Biochemist: The target is dUTP diphosphatase from Brevibacillus.

Target sequence: MWNDTGFKPFKQNNVDLKPFFEKQRQLNDYIIKKKGLEDQDLWGNTILALRVELSELANEIKCFKHWSDKRMNREKALEEAADTLHFFLSVGIYLGIPDKWDCNVHRTQGGANFTAQFNRILDKISTNMDGWDFFYAIPRFIALIYMLGFTWDDIAEAYDKKWQINIQRQESGY

Starting minibinder sequence: MKIEDYVEKIEELIEQAEEAAENAEDEDDLEAAEEAIEDLMVLKQFAKNGKGITPDKAEKILEMAEEIVAAI

This is the structural model for those sequences.
């Protein structure tokens, strides 16, 4: 079972990532220009940011906190998932992944164990990450979103909102 | 053969692995079939969208996919 709340089983799901890669490239170029970073290699920072955001999502889901009775805030979890998606797309851009493709997500790429899902995704996120690792990790991240009971439309809306906020925060220095 | 032809063949292998999962008689057979599906899905994406993909590389990926299904 994918999760216990509102989830309907699926065999396969296709996600068009092209518009997300386009928006992410636009935001990344804006930040690089605004901050004068054109001559810098940001690969290491991007990988660390992805690992941090995955960890913040895990913190909110609380799947590894067997010592705590605290519960997930679903709205905050969706925000953390959108932040994570931003950095996944940035990693794909750095890896030179062609952005004209749909990401096929198979039911076997998710599961009932959130901790195991995070660990197998995180095992692929390193400065040595390549295209194979990317094609392994990103459908499992999308499956993780579905395991939480969110739809792709939920994450798409959250991504767009965070994209707009990130533009505003660059203007204000955040 | 074109890259698209190799990808189509990998999709056929995924269908075979899915049939193996549907027909699995115990948890070990089911897990083996589902692990094969997971690996085949990654191979398909790499053959379809891998950086610098060529027909020769897609053929090698298909060979890997065939080995995975044969091992179920």

Every structure and outcome here reflects a computed prediction of the interface, not a laboratory measurement.

The first design puts tryptophan in place of Glu38 and phenylalanine in place of Val42, in the binder's second helix. Does it bind more tightly or more loosely than the start?

Structural biologist: The start has no reliable pose, so its contacts are unknown. This design is predicted to bind more loosely. It cannot be placed reliably either, and the start remains the running best.

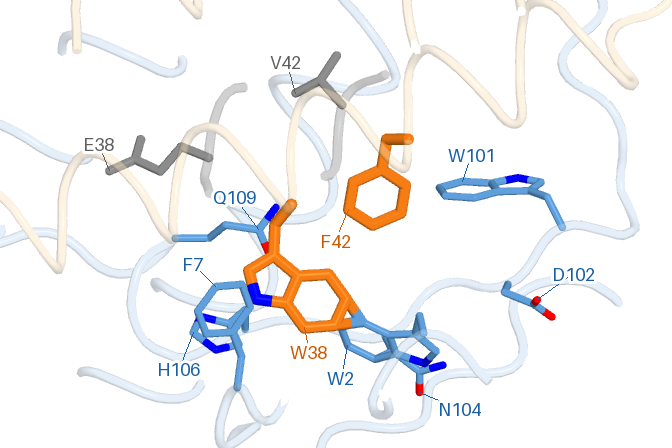
Tryptophan in place of Glu38 and phenylalanine in place of Val42 near target Trp101 and His106, with old side chains gray, new ones orange and target residues blue. Throughout, dashed lines are the polar contacts of just the one model drawn; the text follows the consensus of the predictions, so the two can differ.

Biochemist: True or false: arginine in place of Glu34 with leucine in place of Ile37, in the same helix, weakens binding.

Structural biologist: True, as modelled. The pose stays uncertain, so no contacts explain why.

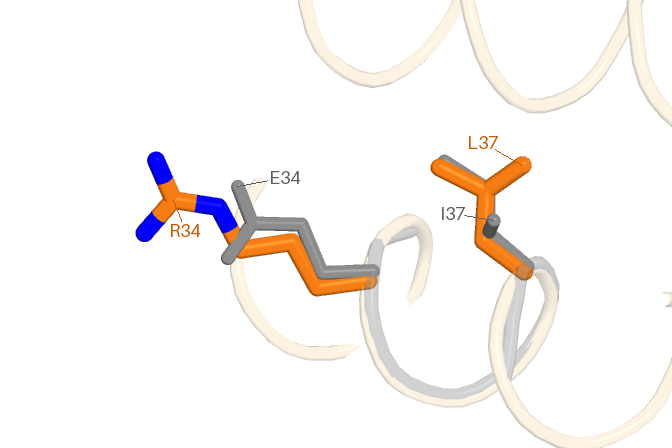
Arginine in place of Glu34 and leucine in place of Ile37, with the old binder overlaid on the new pose.

Biochemist: What is expected from glutamine in place of Glu18, in the first helix, and tyrosine in place of Lys51, in a loop?

Structural biologist: Probably diminished binding, again without a dependable predicted pose to interpret.

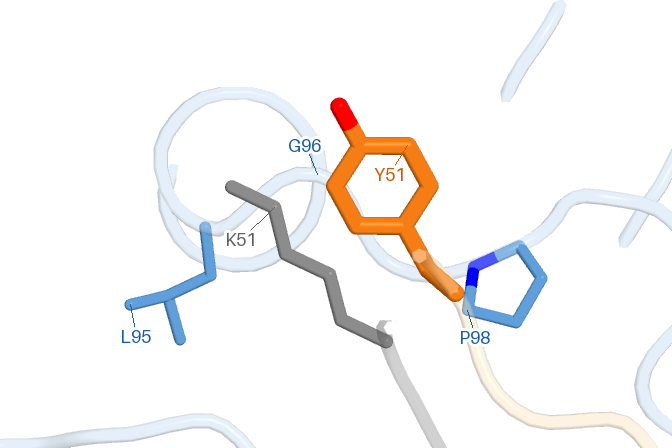
Tyrosine in place of Lys51, near target Leu95, Gly96 and Pro98.

Biochemist: Does phenylalanine in place of both Val42 and Asn49, in the second helix, tighten or loosen binding?

Structural biologist: The prediction is looser binding than the start. The binder still has no settled position, and neither substitution can be singled out.

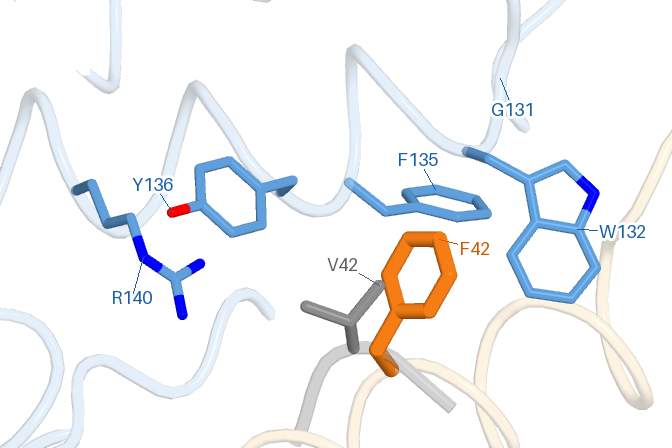
Phenylalanine in place of Val42, near target Trp132, Phe135 and Tyr136.

Biochemist: True or false: asparagine in place of Glu34 with methionine in place of Phe46, both in the second helix, weakens binding.

Structural biologist: False; predicted binding is tighter, and this becomes the running best. A defined pose appears, with Asn34 hydrogen-bonding to target Arg107 and touching Thr108, while Met46 lies against target Trp132 and Phe135. Flexible methionine may fit those rings better than a rigid phenylalanine, but the credit belongs to the pair.

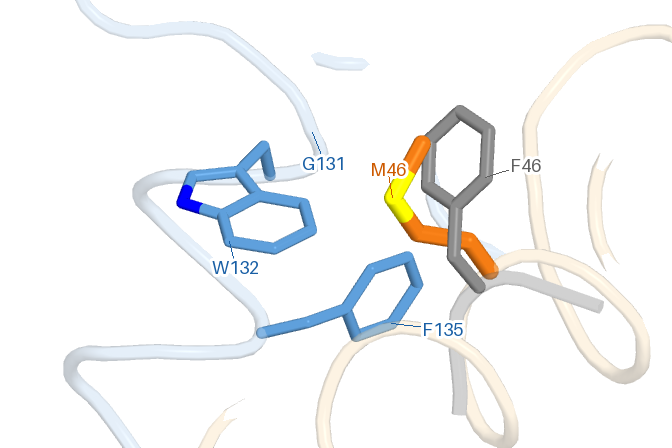
Methionine in place of Phe46, near target Gly131, Trp132 and Phe135.

Biochemist: What should we expect from tryptophan in place of Gln45 and tyrosine in place of that new Met46?

Structural biologist: Gln45 hydrogen-bonds to target Trp101 and Asn104 and rests against Trp101 and Phe135, beside Met46's contacts. Expect greatly diminished binding. The pose becomes uncertain, perhaps because two bulky rings crowd an already aromatic surface.

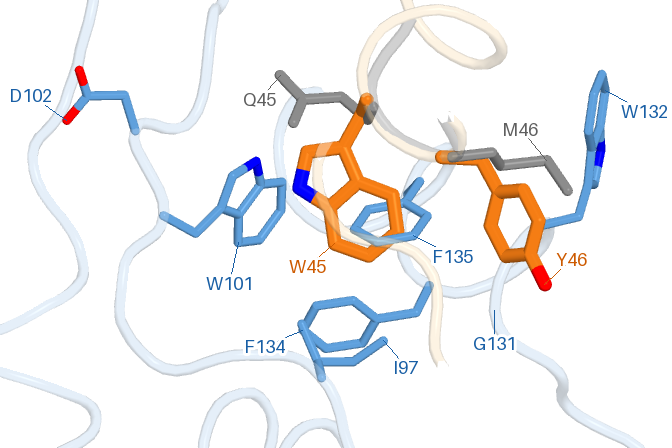
Tryptophan in place of Gln45 and tyrosine in place of Met46, overlaid on the earlier pose near target Trp101, Trp132 and Phe135.

Biochemist: Is binding tighter or looser with tyrosine in place of Glu15, in the first helix, and methionine in place of Val42?

Structural biologist: Glu15 has no consistent partner, whereas Val42 nestles among target Trp132, Phe135 and Tyr136. Computed binding is far looser, with no reliable pose. I suspect that site suits compact valine, although the methionine is not tested alone.

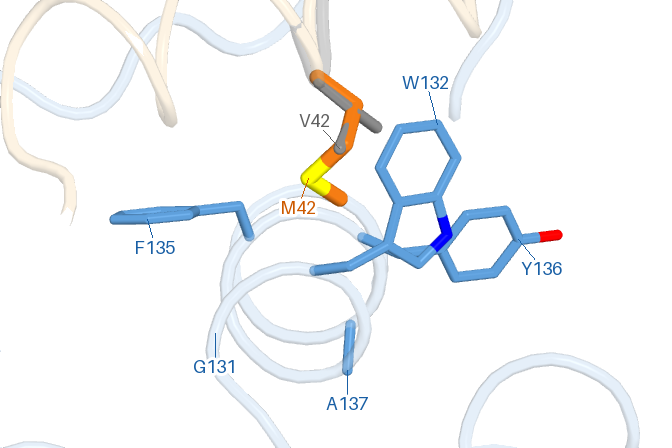
Methionine in place of Val42, overlaid on the earlier pose near target Trp132, Phe135 and Tyr136.

Biochemist: True or false: serine in place of Glu15 with isoleucine in place of Glu38 weakens binding.

Structural biologist: Glu38 forms salt bridges with target Arg120 and Arg140 and touches Thr108. Your statement is true: predicted binding is much weaker. No clear pose survives, plausibly because isoleucine offers those arginines no countercharge.

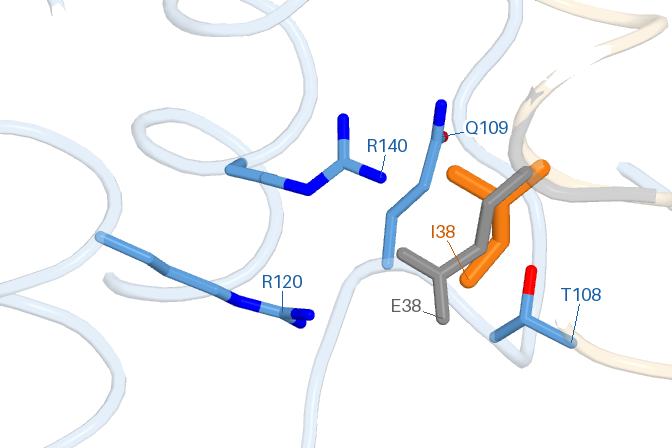
Isoleucine in place of Glu38, overlaid on the earlier pose near target Arg120 and Arg140.

Biochemist: What is the expected outcome of serine in place of Glu18 alone?

Structural biologist: Glu18 touches target Lys11, hydrogen-bonds to His106 and forms a salt bridge with Arg107. Binding is expected to fall sharply. The binder loses its defined position, suggesting that short, neutral serine cannot replace a carboxylate reaching into this basic patch.

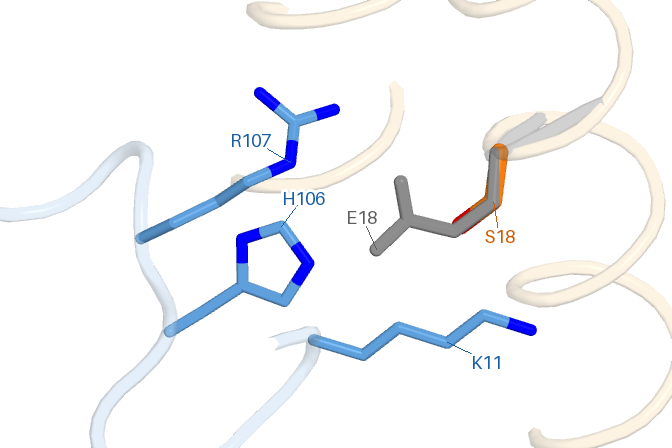
Serine in place of Glu18, overlaid on the earlier pose near target Lys11, His106 and Arg107.

Biochemist: And tyrosine in place of Glu18 with methionine in place of Val42: tighter or looser?

Structural biologist: The old residues engage the target's basic and aromatic patches, respectively. Modelled binding is far looser, without a trustworthy pose. Lost charge and crowding could both contribute.

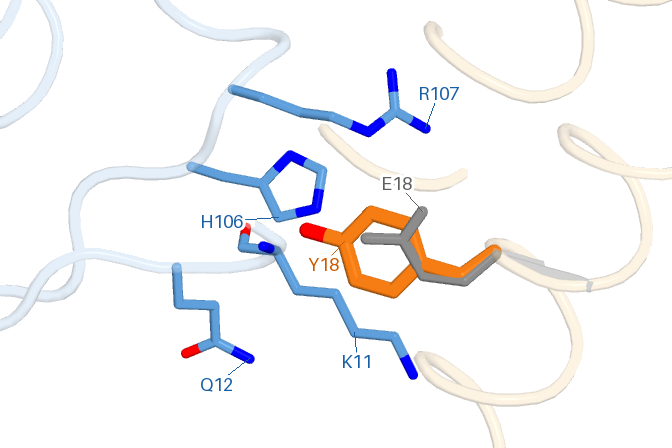
Tyrosine in place of Glu18, overlaid on the earlier pose near target Lys11, His106 and Arg107.

Biochemist: True or false: isoleucine in place of Glu38, the partner of target Arg120 and Arg140, weakens binding by itself.

Structural biologist: True, and the predicted loss is large. The pose becomes unreliable even with Glu15 intact, which supports the idea that those salt bridges anchor the binder.

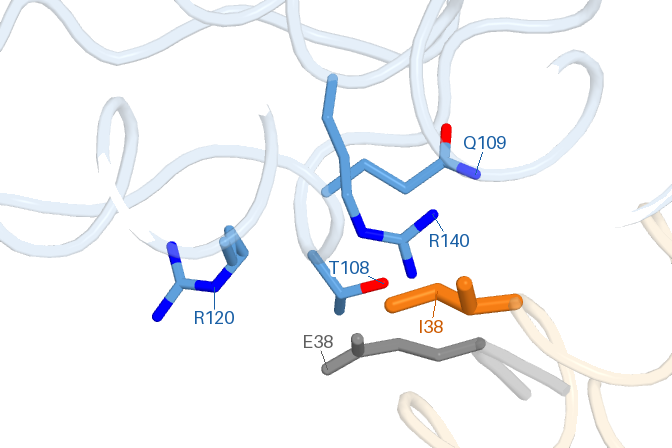
Isoleucine in place of Glu38, near target Thr108, Gln109, Arg120 and Arg140.

Biochemist: What is expected from tyrosine in place of Asn49?

Structural biologist: Asn49 lies against target Pro98, Trp101 and Phe135. Predicted binding improves greatly, making this the running best. Tyr49 contacts target Trp101 and Phe135, probably giving their rings a broader packing surface. Elsewhere, binder Glu38 trades target Thr108 for Gln109 and Tyr136, and binder Asp39 gains a hydrogen bond to Tyr136, so the whole helix may sit better.

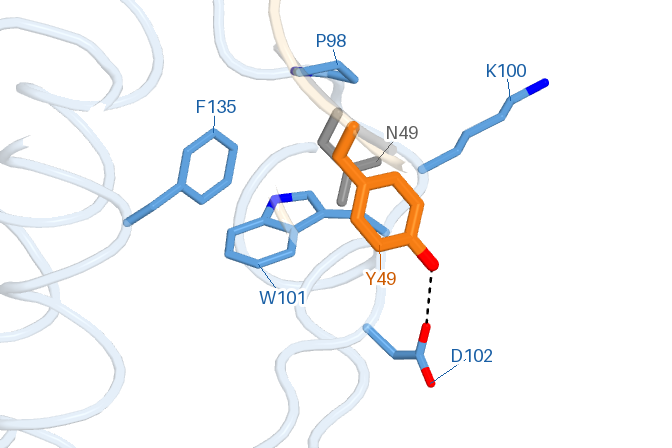
Tyrosine in place of Asn49, near target Pro98, Trp101 and Phe135.

Biochemist: Does serine in place of Asp26, in a loop, with methionine in place of Leu43, in the second helix, tighten or loosen binding?

Structural biologist: Asp26 makes no lasting contact, and Leu43 touches target Trp132. Binding is computed to tighten, so both substitutions join the running best. Ser26 also lacks a steady partner, and Met43 keeps the Trp132 contact. Binder Met46 now reaches target Gly131, and Ile61, in the binder's third helix, reaches Trp132. Fuller packing around that tryptophan may explain the gain, though neither substitution is isolated.

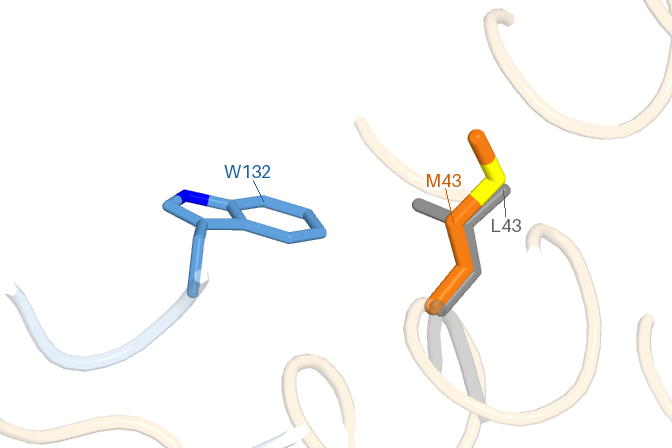
Methionine in place of Leu43, near target Trp132.

Biochemist: True or false: tyrosine in place of Glu18 with glutamine in place of Glu38 weakens binding.

Structural biologist: Glu18 holds target His106 and Arg107, while Glu38 pairs with target Arg120 and Arg140 and touches Gln109 and Tyr136. It is true, by a wide predicted margin. The pose is no longer dependable, likely because both charges are gone, even though glutamine keeps roughly glutamate's shape.

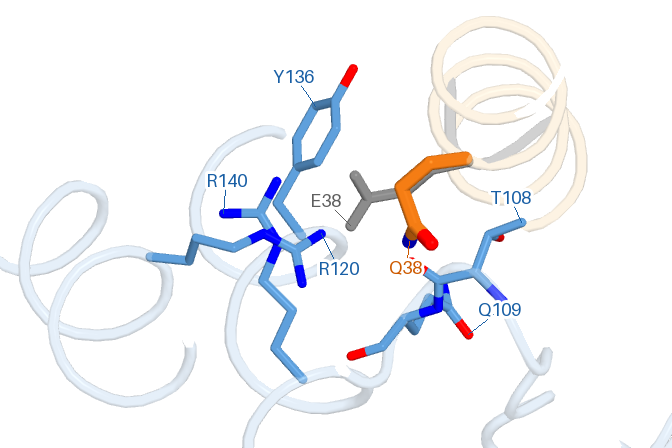
Glutamine in place of Glu38, overlaid on the earlier pose near target Arg120, Tyr136 and Arg140.

Biochemist: What should serine in place of Asp39, in the second helix, do?

Structural biologist: Asp39 hydrogen-bonds to target Tyr136. The prediction is diminished binding. Ser39 finds no regular partner, perhaps being too short, and binder Glu38 slips from target Gln109 and Tyr136 back to Thr108.

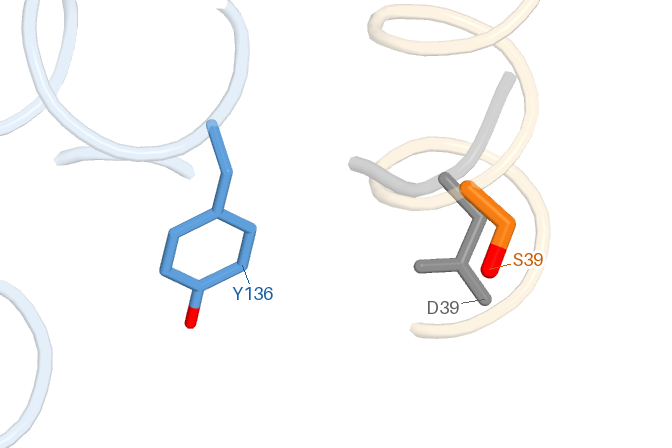
Serine in place of Asp39, near target Tyr136.

Biochemist: Is binding tighter or looser with asparagine in place of both Glu18 and Ile37?

Structural biologist: Glu18 engages target His106 and Arg107, and Ile37 rests on target His106 and Thr108. Modelled binding is far looser. Both asparagines still contact His106, but the Arg107 salt bridge and position 37's packing against Thr108 disappear. Keeping a hydrogen bond at 18 apparently cannot offset those losses.

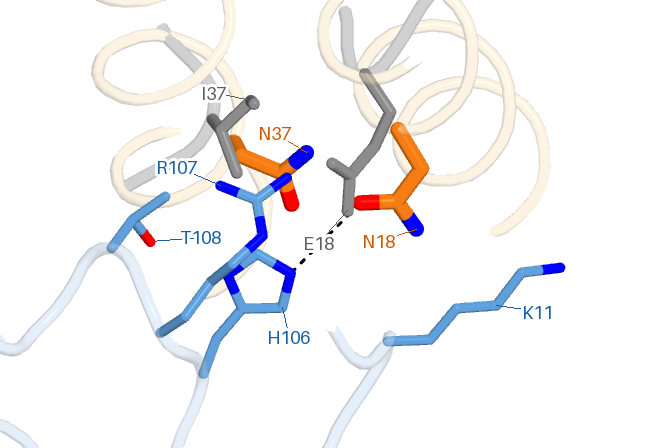
Asparagine in place of both Glu18 and Ile37, near target His106, Arg107 and Thr108.

Biochemist: True or false: leucine in place of Asn34 with threonine in place of Ile37 weakens binding.

Structural biologist: Both old residues touch target Thr108, with Asn34 also bonding to Arg107 and Ile37 meeting His106. The prediction says true. The packing partners remain, but leucine's side chain cannot hydrogen-bond to Arg107. That loss, or threonine's smaller nonpolar surface, may be responsible.

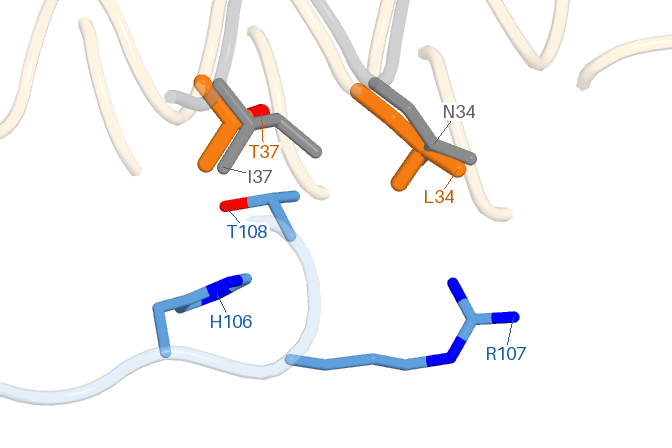
Leucine in place of Asn34 and threonine in place of Ile37, near target His106, Arg107 and Thr108.

Biochemist: What is the expected outcome of lysine in place of Val42?

Structural biologist: Val42 still sits among target Trp132, Phe135 and Tyr136. Expect much weaker binding. No convincing pose remains, presumably because burying a long, charged side chain there is costly.

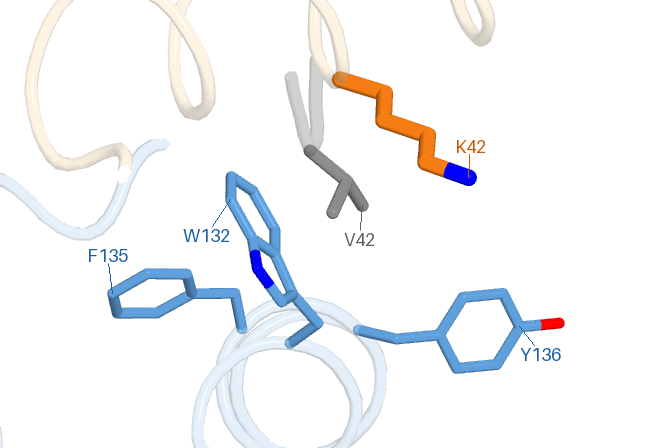
Lysine in place of Val42, near target Trp132, Phe135 and Tyr136.

Biochemist: Which design is best overall?

Structural biologist: The one carrying Ser26, Asn34, Met43, Met46 and Tyr49. It has a confidently modelled interface and is predicted to bind far better than the start.

Its sequence: MKIEDYVEKIEELIEQAEEAAENAESEDDLEAANEAIEDLMVMKQMAKYGKGITPDKAEKILEMAEEIVAAI

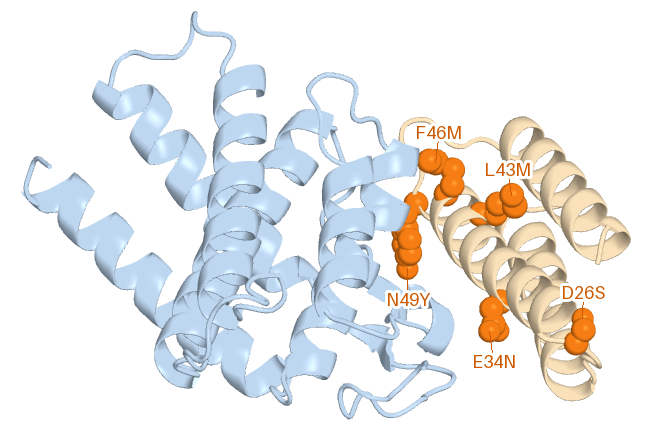
The whole final complex, with the target pale blue, the binder pale orange and side chains that differ from the start as orange spheres.

Biochemist: So what does this target want from a binder?

Structural biologist: The predictions favor a helix that covers the target's aromatic patch, with acidic residues meeting the nearby arginines. Binder Glu38 pairs with target Arg120 and Arg140, and Glu18, from the neighboring helix, with Arg107. Binder Asp39 and Asn34 add hydrogen bonds to target Tyr136 and Arg107, and nonpolar Ile37 covers target His106 and Thr108.

On the aromatic side, they favor compact valine at binder position 42, methionines at 43 and 46 around target Trp132, and tyrosine at 49, which in the final model lies against target Trp101 and hydrogen-bonds to Asp102. The preferences at 34, 37, 43 and 46 rest only on paired substitutions.

The predictions argue against removing the negative charge at 18, 38 or 39, or putting lysine at 42. More tentatively, they also disfavor larger nonpolar residues at 42 and bulky rings at 45 and 46 together.